User: The target is an ABM domain-containing protein from Agaricales.

Target sequence: MGGFEDVPAQTKSGRVITVATLKINPGKEAYFEELITTTKNHALSDKEPGTFTYRTTRVLDKNGKPTGEYIIFEEYAGKAGFQEHAAQPPLQAIMAEKDVIASINLEFADEF

Starting nanobody, numbered sequentially along the chain: EVQLVESGGGLVQAGGSLRLSCVASGINVSTAFLAWYRQPPGNERDWVATIWDDATYYADSVKGRFTVSRDNAKNTLYLQMNSLEPEDTATYYCWDMDRRIWGQGTLVTVSS

Folding the sequences together gives this model.
């Protein structure tokens, strides 16, 4: 189980791929989707030149129905790109919300 | 036990300065992803500043006036607030991004 502090100092590719898995408290999914969409739009803008990929996804069950869990696929210009993204106001706002995020896990990967 | 305890708030005249402290327990301030937030009366909490490793980030409204720093030997995070204005009146909170915990807050009142 990983957090922001587990970001690797370097990767062979020079990019940091992040897979964020979030469980959202029941009844807060629509609000979370508004907040994470704002974060996505900021991340893919000229304000975050170190963010290459930011894809927001709903986890589905075998019948194609959303489970209330989310996976965010992210790619950054190294540790510095990740740190700059994490410090931006939209993400800071999501992480500080009361009773929206039940749990979050970050995994870091290097493309080969 | 992880804990954040703020202090240093008080009443100050416009144009004055204050330094806030956040003493951490169970968290290593030197490596933690820490932020200051503030909550003006009757409003939501707003992000103020972030420190992570040696990187610092500031909200536009406080750039040039506030400085976030730390003393690793005392395991303490600081917020130096200069050129205070009445709109800086708020309860100031220390926040740990990964552990998602708040301190109890310290009230800053800036009189005109």
């Amino acid at each position: 189980m990983g957090g922001f502090e587990d970001v690797p100092a370097q990767t062979k590719s020079g990019r940091v791929i992040t897979v964020a898995t979030l469980k959202i408290n029941p009844g807060k999914e629509a609000y979370f989707e508004e907040l994470i969409t704002t974060t996505k739009n900021h991340a893919l803008s000229d304000k975050e030149p170190g963010t290459f990929t930011y894809r927001t996804t709903r986890v589905l069950d075998k019948n194609g129905k959303p489970t209330g869990e989310y996976i965010i696929f992210e790619e950054y210009a190294g540790k510095a790109g990740f740190q700059e993204h994490a410090a931006q106001p939209p993400l800071q706002a999501i992480m500080a919300e009361k009773d929206v995020i039940a749990s979050i896990n970050l995994e870091f990967a290097d493309e080969f | 036990e992880v804990q954040l305890v703020e202090s240093g708030g008080g009443l100050v005249q416009a144009g004055g300065s204050l330094r806030l402290s956040c003493v951490a327990s169970g968290i290593n301030v030197s490596t933690a992803f820490l932020a200051w937030y503030r909550q003006p009366p009757g409003n939501e909490r707003d992000w103020v500043a972030t420190i992570w490793d040696d990187a610092t980030y500031y909200a536009d409204s406080v750039k040039g006036r506030f400085t976030v720093s730390r003393d690793n030997a005392k395991n303490t995070l600081y917020l130096q607030m200069n050129s205070l204005e009445p709109e800086d009146t708020a309860t100031y909170y220390c926040w740990d991004m990964d552990r998602r915990i708040w301190g109890q807050g310290t009230l800053v009142t800036v009189s005109s």

All structures here, and all verdicts on whether binding rises, falls or holds, are computed rather than measured.

In the binder, F33 of CDR1 rests on target F4 and A86, while D98 of CDR3 lies against target G3, F4 and E5, hydrogen-bonding to the backbone of the last two. What happens to binding in the F33T+D98S variant?

Reply: It likely goes down sharply. T33 makes a backbone hydrogen bond to target E5, but S98 only grazes F4 and E5. Both side chains shrink, which probably leaves the target's N-terminal loop and helix poorly held. The starting design remains the parent, the best so far.

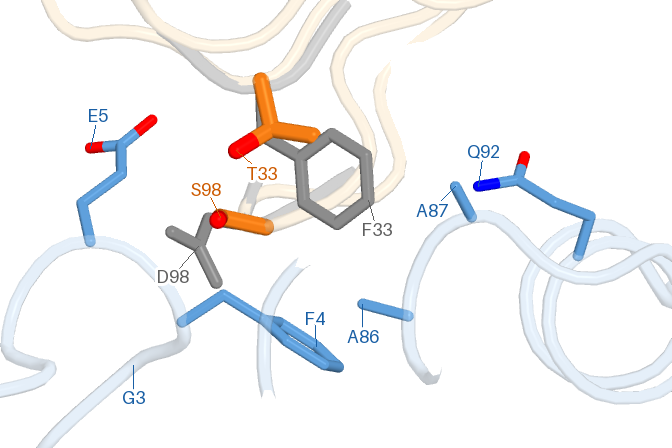
F33T and D98S near target F4, E5 and A86, with old side chains gray, new ones orange and target residues blue. Each close-up shows one of several predicted models, with close polar atoms joined by dashes; the discussion ignores those that don't recur across predictions.

User: Binder Y57, in CDR2, lies on target E84 and A87. Would Y57I, paired with another swap at D98 as Y57I+D98G, make the binder better?

Reply: Probably not; it looks far worse. I57 just brushes target A87 and Q88, and G98 makes no lasting contact. Binder T50 gains a hydrogen bond to target Q92, apparently too little to replace a broad ring and the bonds from position 98.

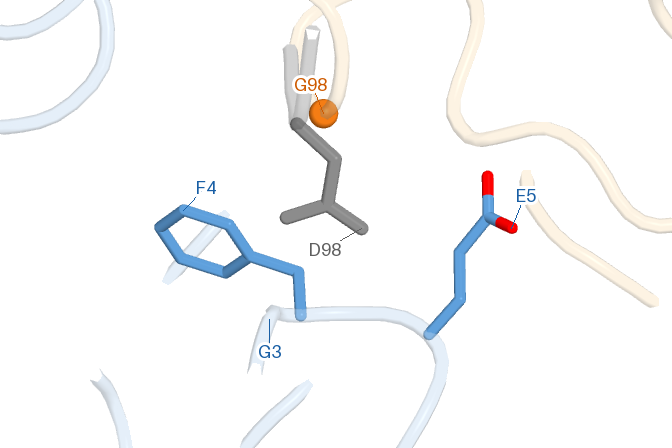
D98G beside target G3, F4 and E5.

User: How would F33S+Y57T, replacing the rings that touch target F4, A86, E84 and A87, change engagement?

Reply: It is predicted to weaken engagement greatly. T57 touches target A87 and bonds to its backbone, but S33 hardly reaches E5. Small polar groups probably cannot cover the surface the two rings did.

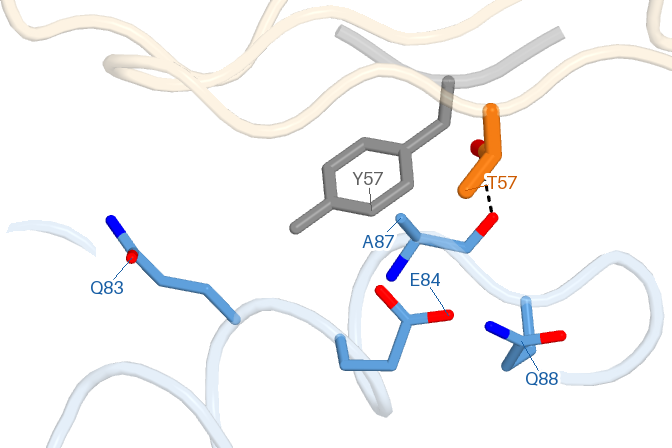
Y57T with target E84 and A87.

User: Binder R99 forms a salt bridge with target E5. Say what F33W+R99H, which also enlarges the ring on target F4, does to the interaction.

Reply: It is expected to loosen the interaction severely. No reliable bound arrangement emerges, so there are no contacts to interpret. Tryptophan might crowd the site, and mostly neutral histidine is a poor salt-bridge partner, but both explanations are guesses.

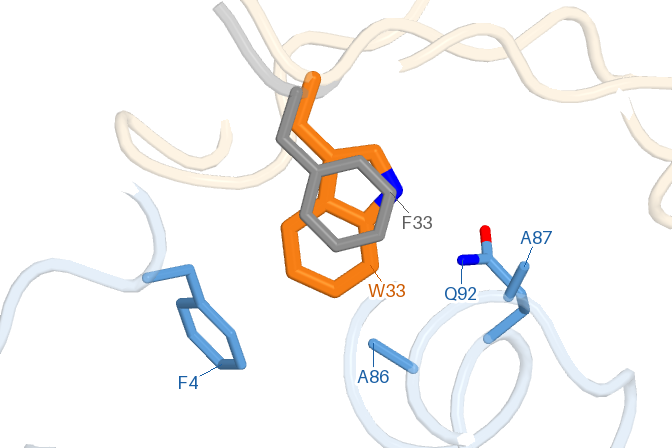
F33W near target F4 and A86.

User: Next to that salt bridge, binder R100 lies on target M95 and I101 and hydrogen-bonds to the backbone of I101 and A102. Is the effect of R99K+R100M on affinity positive, negative, or null?

Reply: Negative, by prediction. K99 keeps its charge but finds no stable partner, and M100 only skims target M95. Arginine's reach and multiple hydrogen-bond donors may matter at either position or both.

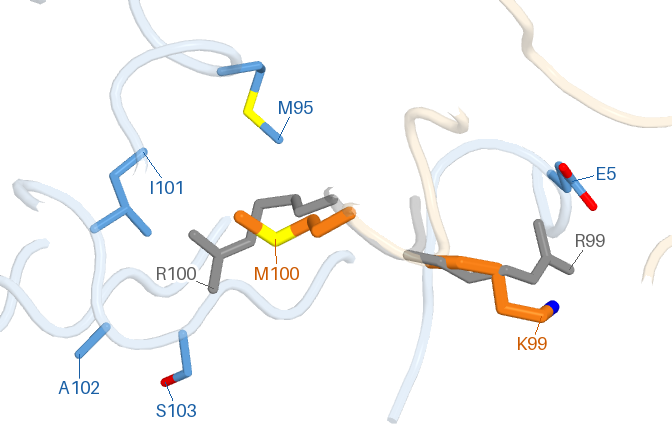
R99K and R100M with target E5, M95, I101 and A102.

User: What happens to binding with Y57N+R100Y, changing the residues on target E84 and A87 and on M95 and I101?

Reply: It likely goes down. N57 bonds to the backbone of target A87 and Y100 leans on M95, but the arginine's backbone bonds vanish. Binder W95 also loses target M95 and A96, suggesting that the disturbance spreads through CDR3.

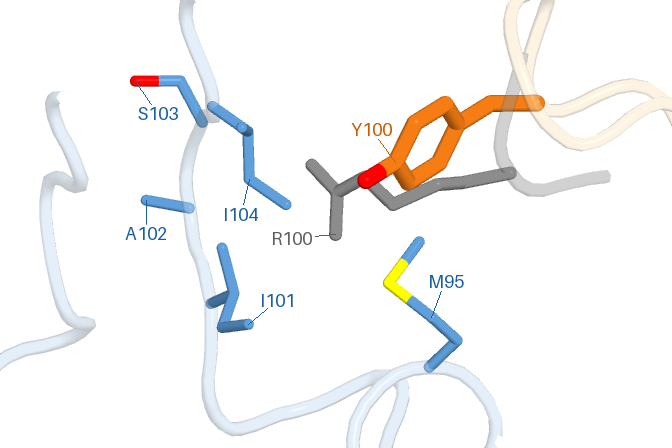
R100Y near target M95, I101 and A102.

User: Binder D98 sits near the like charge of target E5, and Y57 touches acidic target E84. Would Y57E+D98Y make the binder better?

Reply: Probably not; it looks much worse. Y98 lies against target F4 and E5 without the backbone bonds, and E57 scarcely meets A87. Binder Y37, in the framework, loses its hydrogen bonds to target Q92. Placing an acid near E84 may add repulsion to these losses.

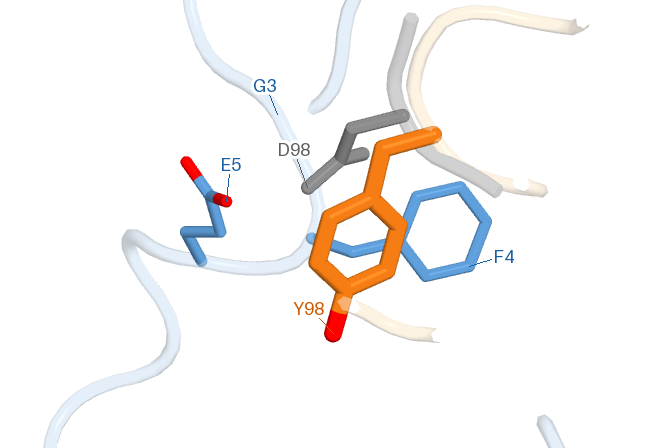
D98Y beside target G3, F4 and E5.

User: How would F33Y+Y57L change engagement, given the parent's F33 on target F4 and A86 and Y57 on target E84 and A87?

Reply: It should weaken engagement, according to the model. Y33 bonds to the backbone of target A86 but leaves F4, while L57 keeps only A87. The added bond seemingly fails to repay the lost packing.

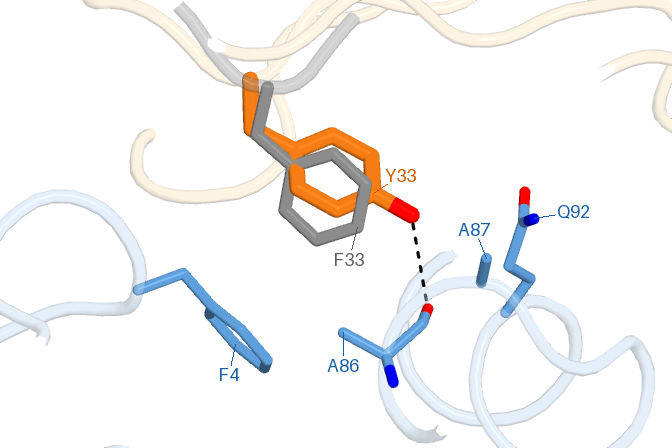
F33Y with target F4 and A86.

User: Binder W95, in CDR3, covers target M95 and A96. Say what W95F+D98N, which also alters the aspartate near target E5, does to the interaction.

Reply: It is predicted to tighten the interaction, and this candidate becomes the parent. F95 still touches target M95, and N98 preserves the backbone bonds to F4 and E5. Binder F33 gains a backbone bond to E5, and binder W47 and T50 bond to target Q92. Asparagine plausibly keeps aspartate's shape while removing repulsion, though the swaps cannot be credited separately.

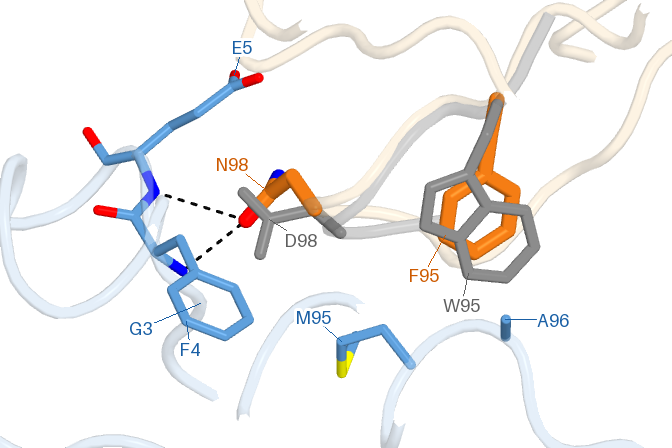
W95F and D98N with target F4, E5, M95 and A96.

User: In this parent, binder Y57 still lies on target E84 and A87, and binder M97 touches target Q92 and M95. Is the effect of Y57W+M97V on affinity positive, negative, or null?

Reply: Positive, as modelled, so both swaps carry forward into a new parent. W57 spans target Q83, E84 and A87 and hydrogen-bonds to E84. V97 keeps methionine's partners and binder F95 gains target A96, although binder W47 and T50 lose their bonds to Q92. The larger ring with its NH donor is an appealing explanation, but valine may contribute.

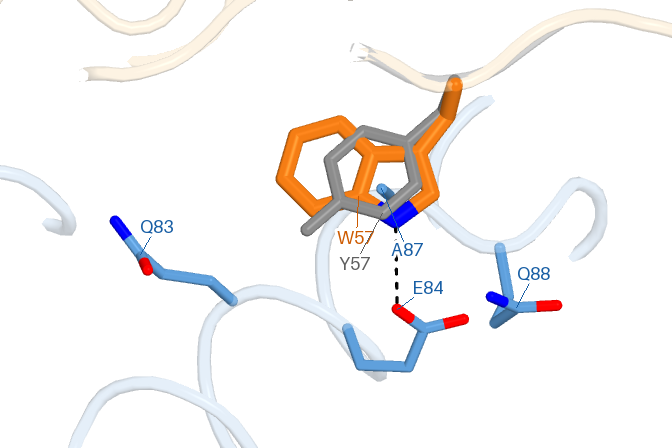
Y57W with target Q83, E84 and A87.

User: Binder F95 now rests on target M95 and A96, and V97 on target Q92 and M95. What happens to binding in the F95W+V97K variant?

Reply: It likely drops steeply, and the complex cannot be modelled with confidence. Tryptophan was accommodated at 95 in the starting design, so suspicion falls on lysine, whose charge may be unwelcome in this largely nonpolar spot.

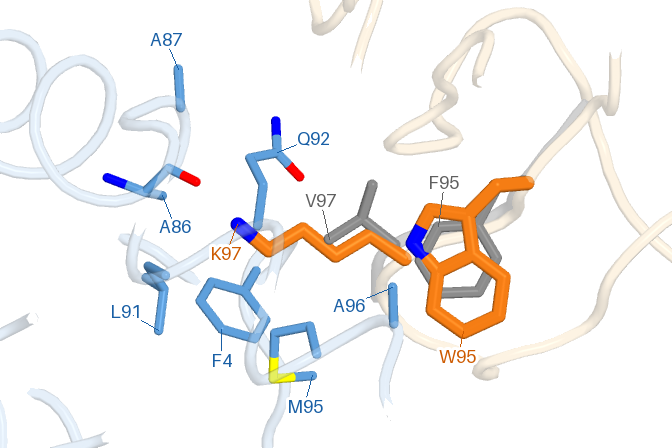
F95W and V97K near target Q92, M95 and A96.

User: Binder W57 covers target Q83, E84 and A87, while R100 touches target M95 and I101 and bonds to the I101 backbone. Would W57F+R100F make the binder better?

Reply: Probably not; it looks worse. F57 keeps target E84 and A87 but loses Q83 and the hydrogen bond. F100 meets target M95 and I104 instead of anchoring to I101. Each swap removes a donor, which may explain the decline.

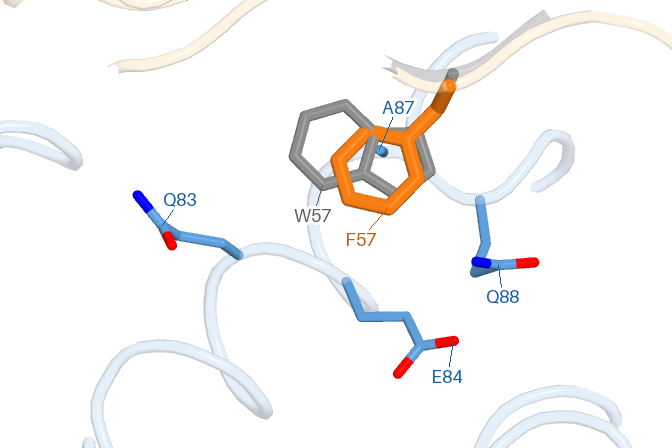
W57F with target Q83, E84 and A87.

User: How would W57Y+R100F, at those same two sites, change engagement?

Reply: It is predicted to weaken engagement too. Y57 touches target E84 and A87, but its hydroxyl does not recover tryptophan's bond. F100 again sits on target M95 and I104. Since both candidates contain R100F, its cost cannot be separated from that of losing W57.

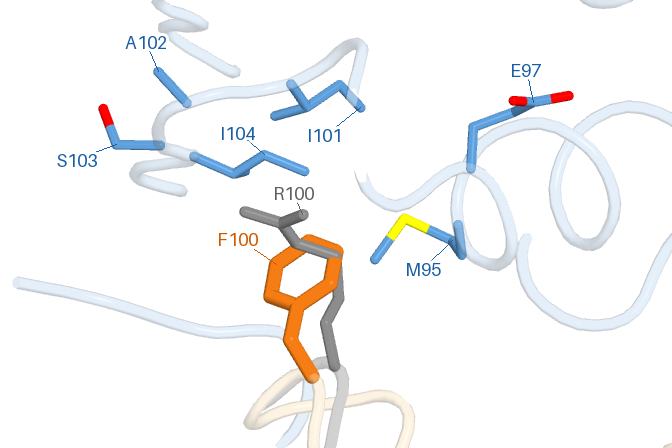
R100F near target M95, I101 and I104.

User: Binder F33 now contacts target F4, E5 and A86, with a backbone bond to E5, while T50 in CDR2 only grazes target Q92. Say what F33L+T50S does to the interaction.

Reply: It probably loosens the interaction. L33 retains target F4 and A86 but drops E5. S50 bonds to target Q92, yet binder Y37 loses its bond to that residue's backbone and binder W47 slips off it. The new bond appears to come at the expense of framework contacts.

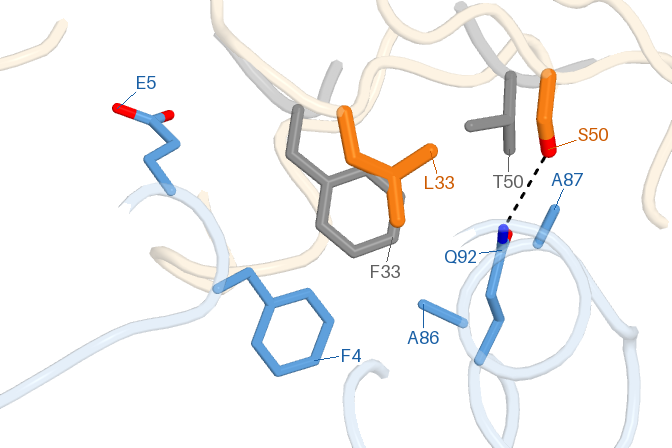
F33L and T50S with target F4, E5, A86 and Q92.

User: Binder W52, in CDR2, nestles among target F4, E5, V7, F82 and Q83, and W57 also touches Q83. Is the effect of W52L+W57M on affinity positive, negative, or null?

Reply: Negative, the prediction says. L52 reaches only target Q83 and M57 only A87, and binder D53 loses its bond to Q83. Hydrophobicity alone seems insufficient here; the breadth of the rings probably matters.

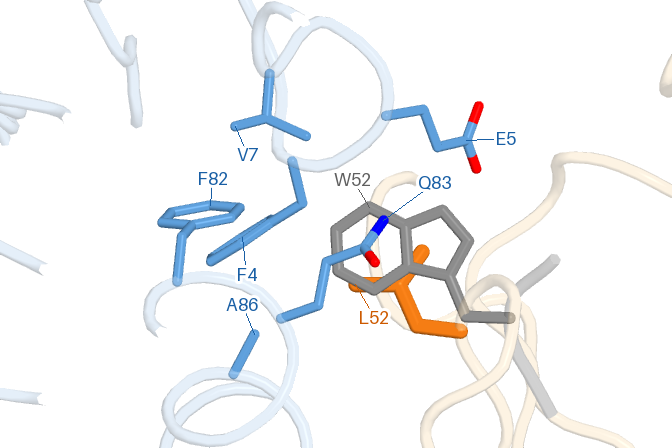
W52L among target F4, V7, F82 and Q83.

User: What happens to binding with T50Q+F95K, changing the light touch on target Q92 and the ring on target M95 and A96?

Reply: It likely falls a long way. Q50 hydrogen-bonds to target Q92 and the A86 backbone, and K95 to the M95 backbone. However, the ring's packing disappears, binder W47 leaves target P89, and binder Y37 loses its backbone bond to Q92. Extra polar bonds may not compensate for a charge on a nonpolar patch.

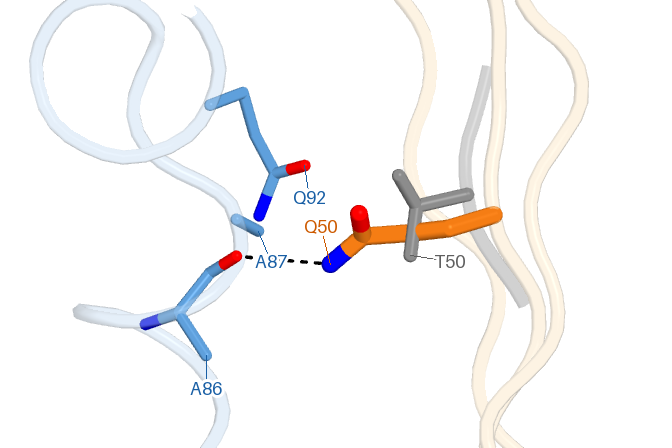
T50Q with target A86, A87 and Q92.

User: Would F33L+W57T, replacing the rings on target F4, E5 and A86 and on Q83, E84 and A87, make the binder better?

Reply: Probably not; it looks worse. L33 keeps target F4 and the backbone bond to E5, while T57 touches only A87, bonding to its backbone. Again, smaller side chains seem to leave too much of the target uncovered.

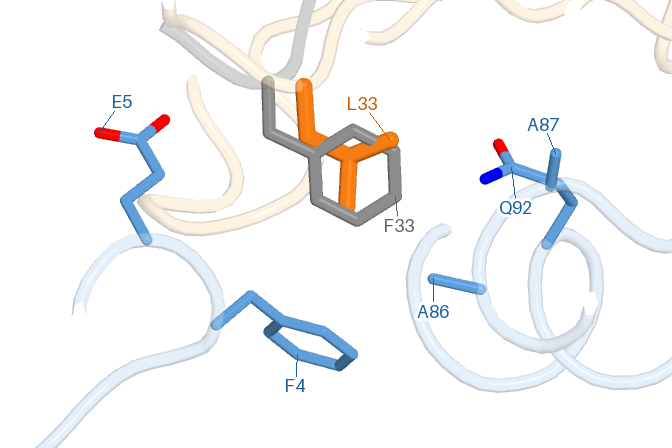
F33L near target F4, E5 and A86.

User: Binder D96 sits near the like charge of target E5, and N98 touches E5 and bonds to the target F4 backbone. How would D96E+N98T change engagement?

Reply: It is expected to weaken engagement. E96 leaves the charge conflict in place, and T98 touches target F4 without the hydrogen bond. Threonine's short, branched side chain probably cannot reproduce asparagine's geometry.

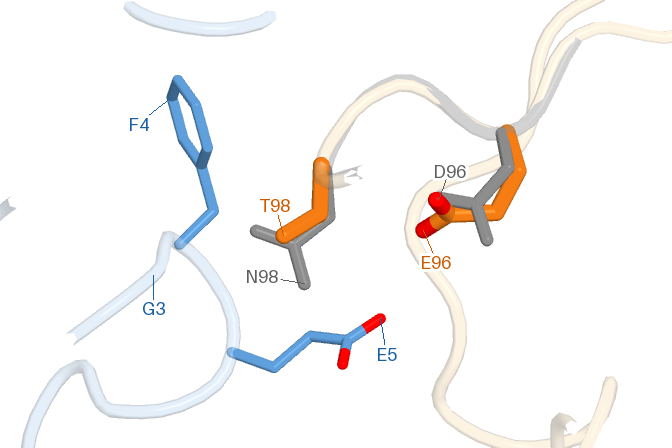
D96E and N98T beside target G3, F4 and E5.

User: Which design is best overall, and what does this target want from a binder?

Reply: The best carries Y57W+W95F+M97V+D98N. It is predicted to bind far better than the start, with a confidently modelled interface.

Final sequence: EVQLVESGGGLVQAGGSLRLSCVASGINVSTAFLAWYRQPPGNERDWVATIWDDATWYADSVKGRFTVSRDNAKNTLYLQMNSLEPEDTATYYCFDVNRRIWGQGTLVTVSS

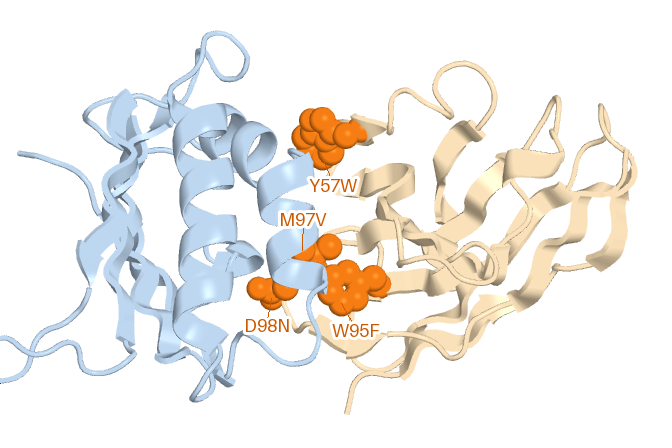
The final complex, with the target pale blue, the binder pale orange and side chains that differ from the start as orange spheres.

Because swaps came in pairs, preferences at single positions are inferences. The predictions favor broad aromatic coverage: binder F33 and W52 around target F4, and W57 along target Q83, E84 and A87. Near target M95 they favor nonpolar residues, with F95 and V97 in the binder.

The preferred polar contacts are specific: neutral binder N98 bonding to the target F4 backbone, R99 pairing with target E5, and R100 bonding to the target I101 backbone. The best design also retains binder D53's salt bridge to target K79, and framework Y37, W47 and W102 against the helix bearing target P89, Q92 and A96.

The predictions argue against shrinking the rings at binder positions 33, 52 and 57, enlarging F33, replacing either arginine, putting lysine at 95 or 97, or giving up broad packing for an extra hydrogen bond.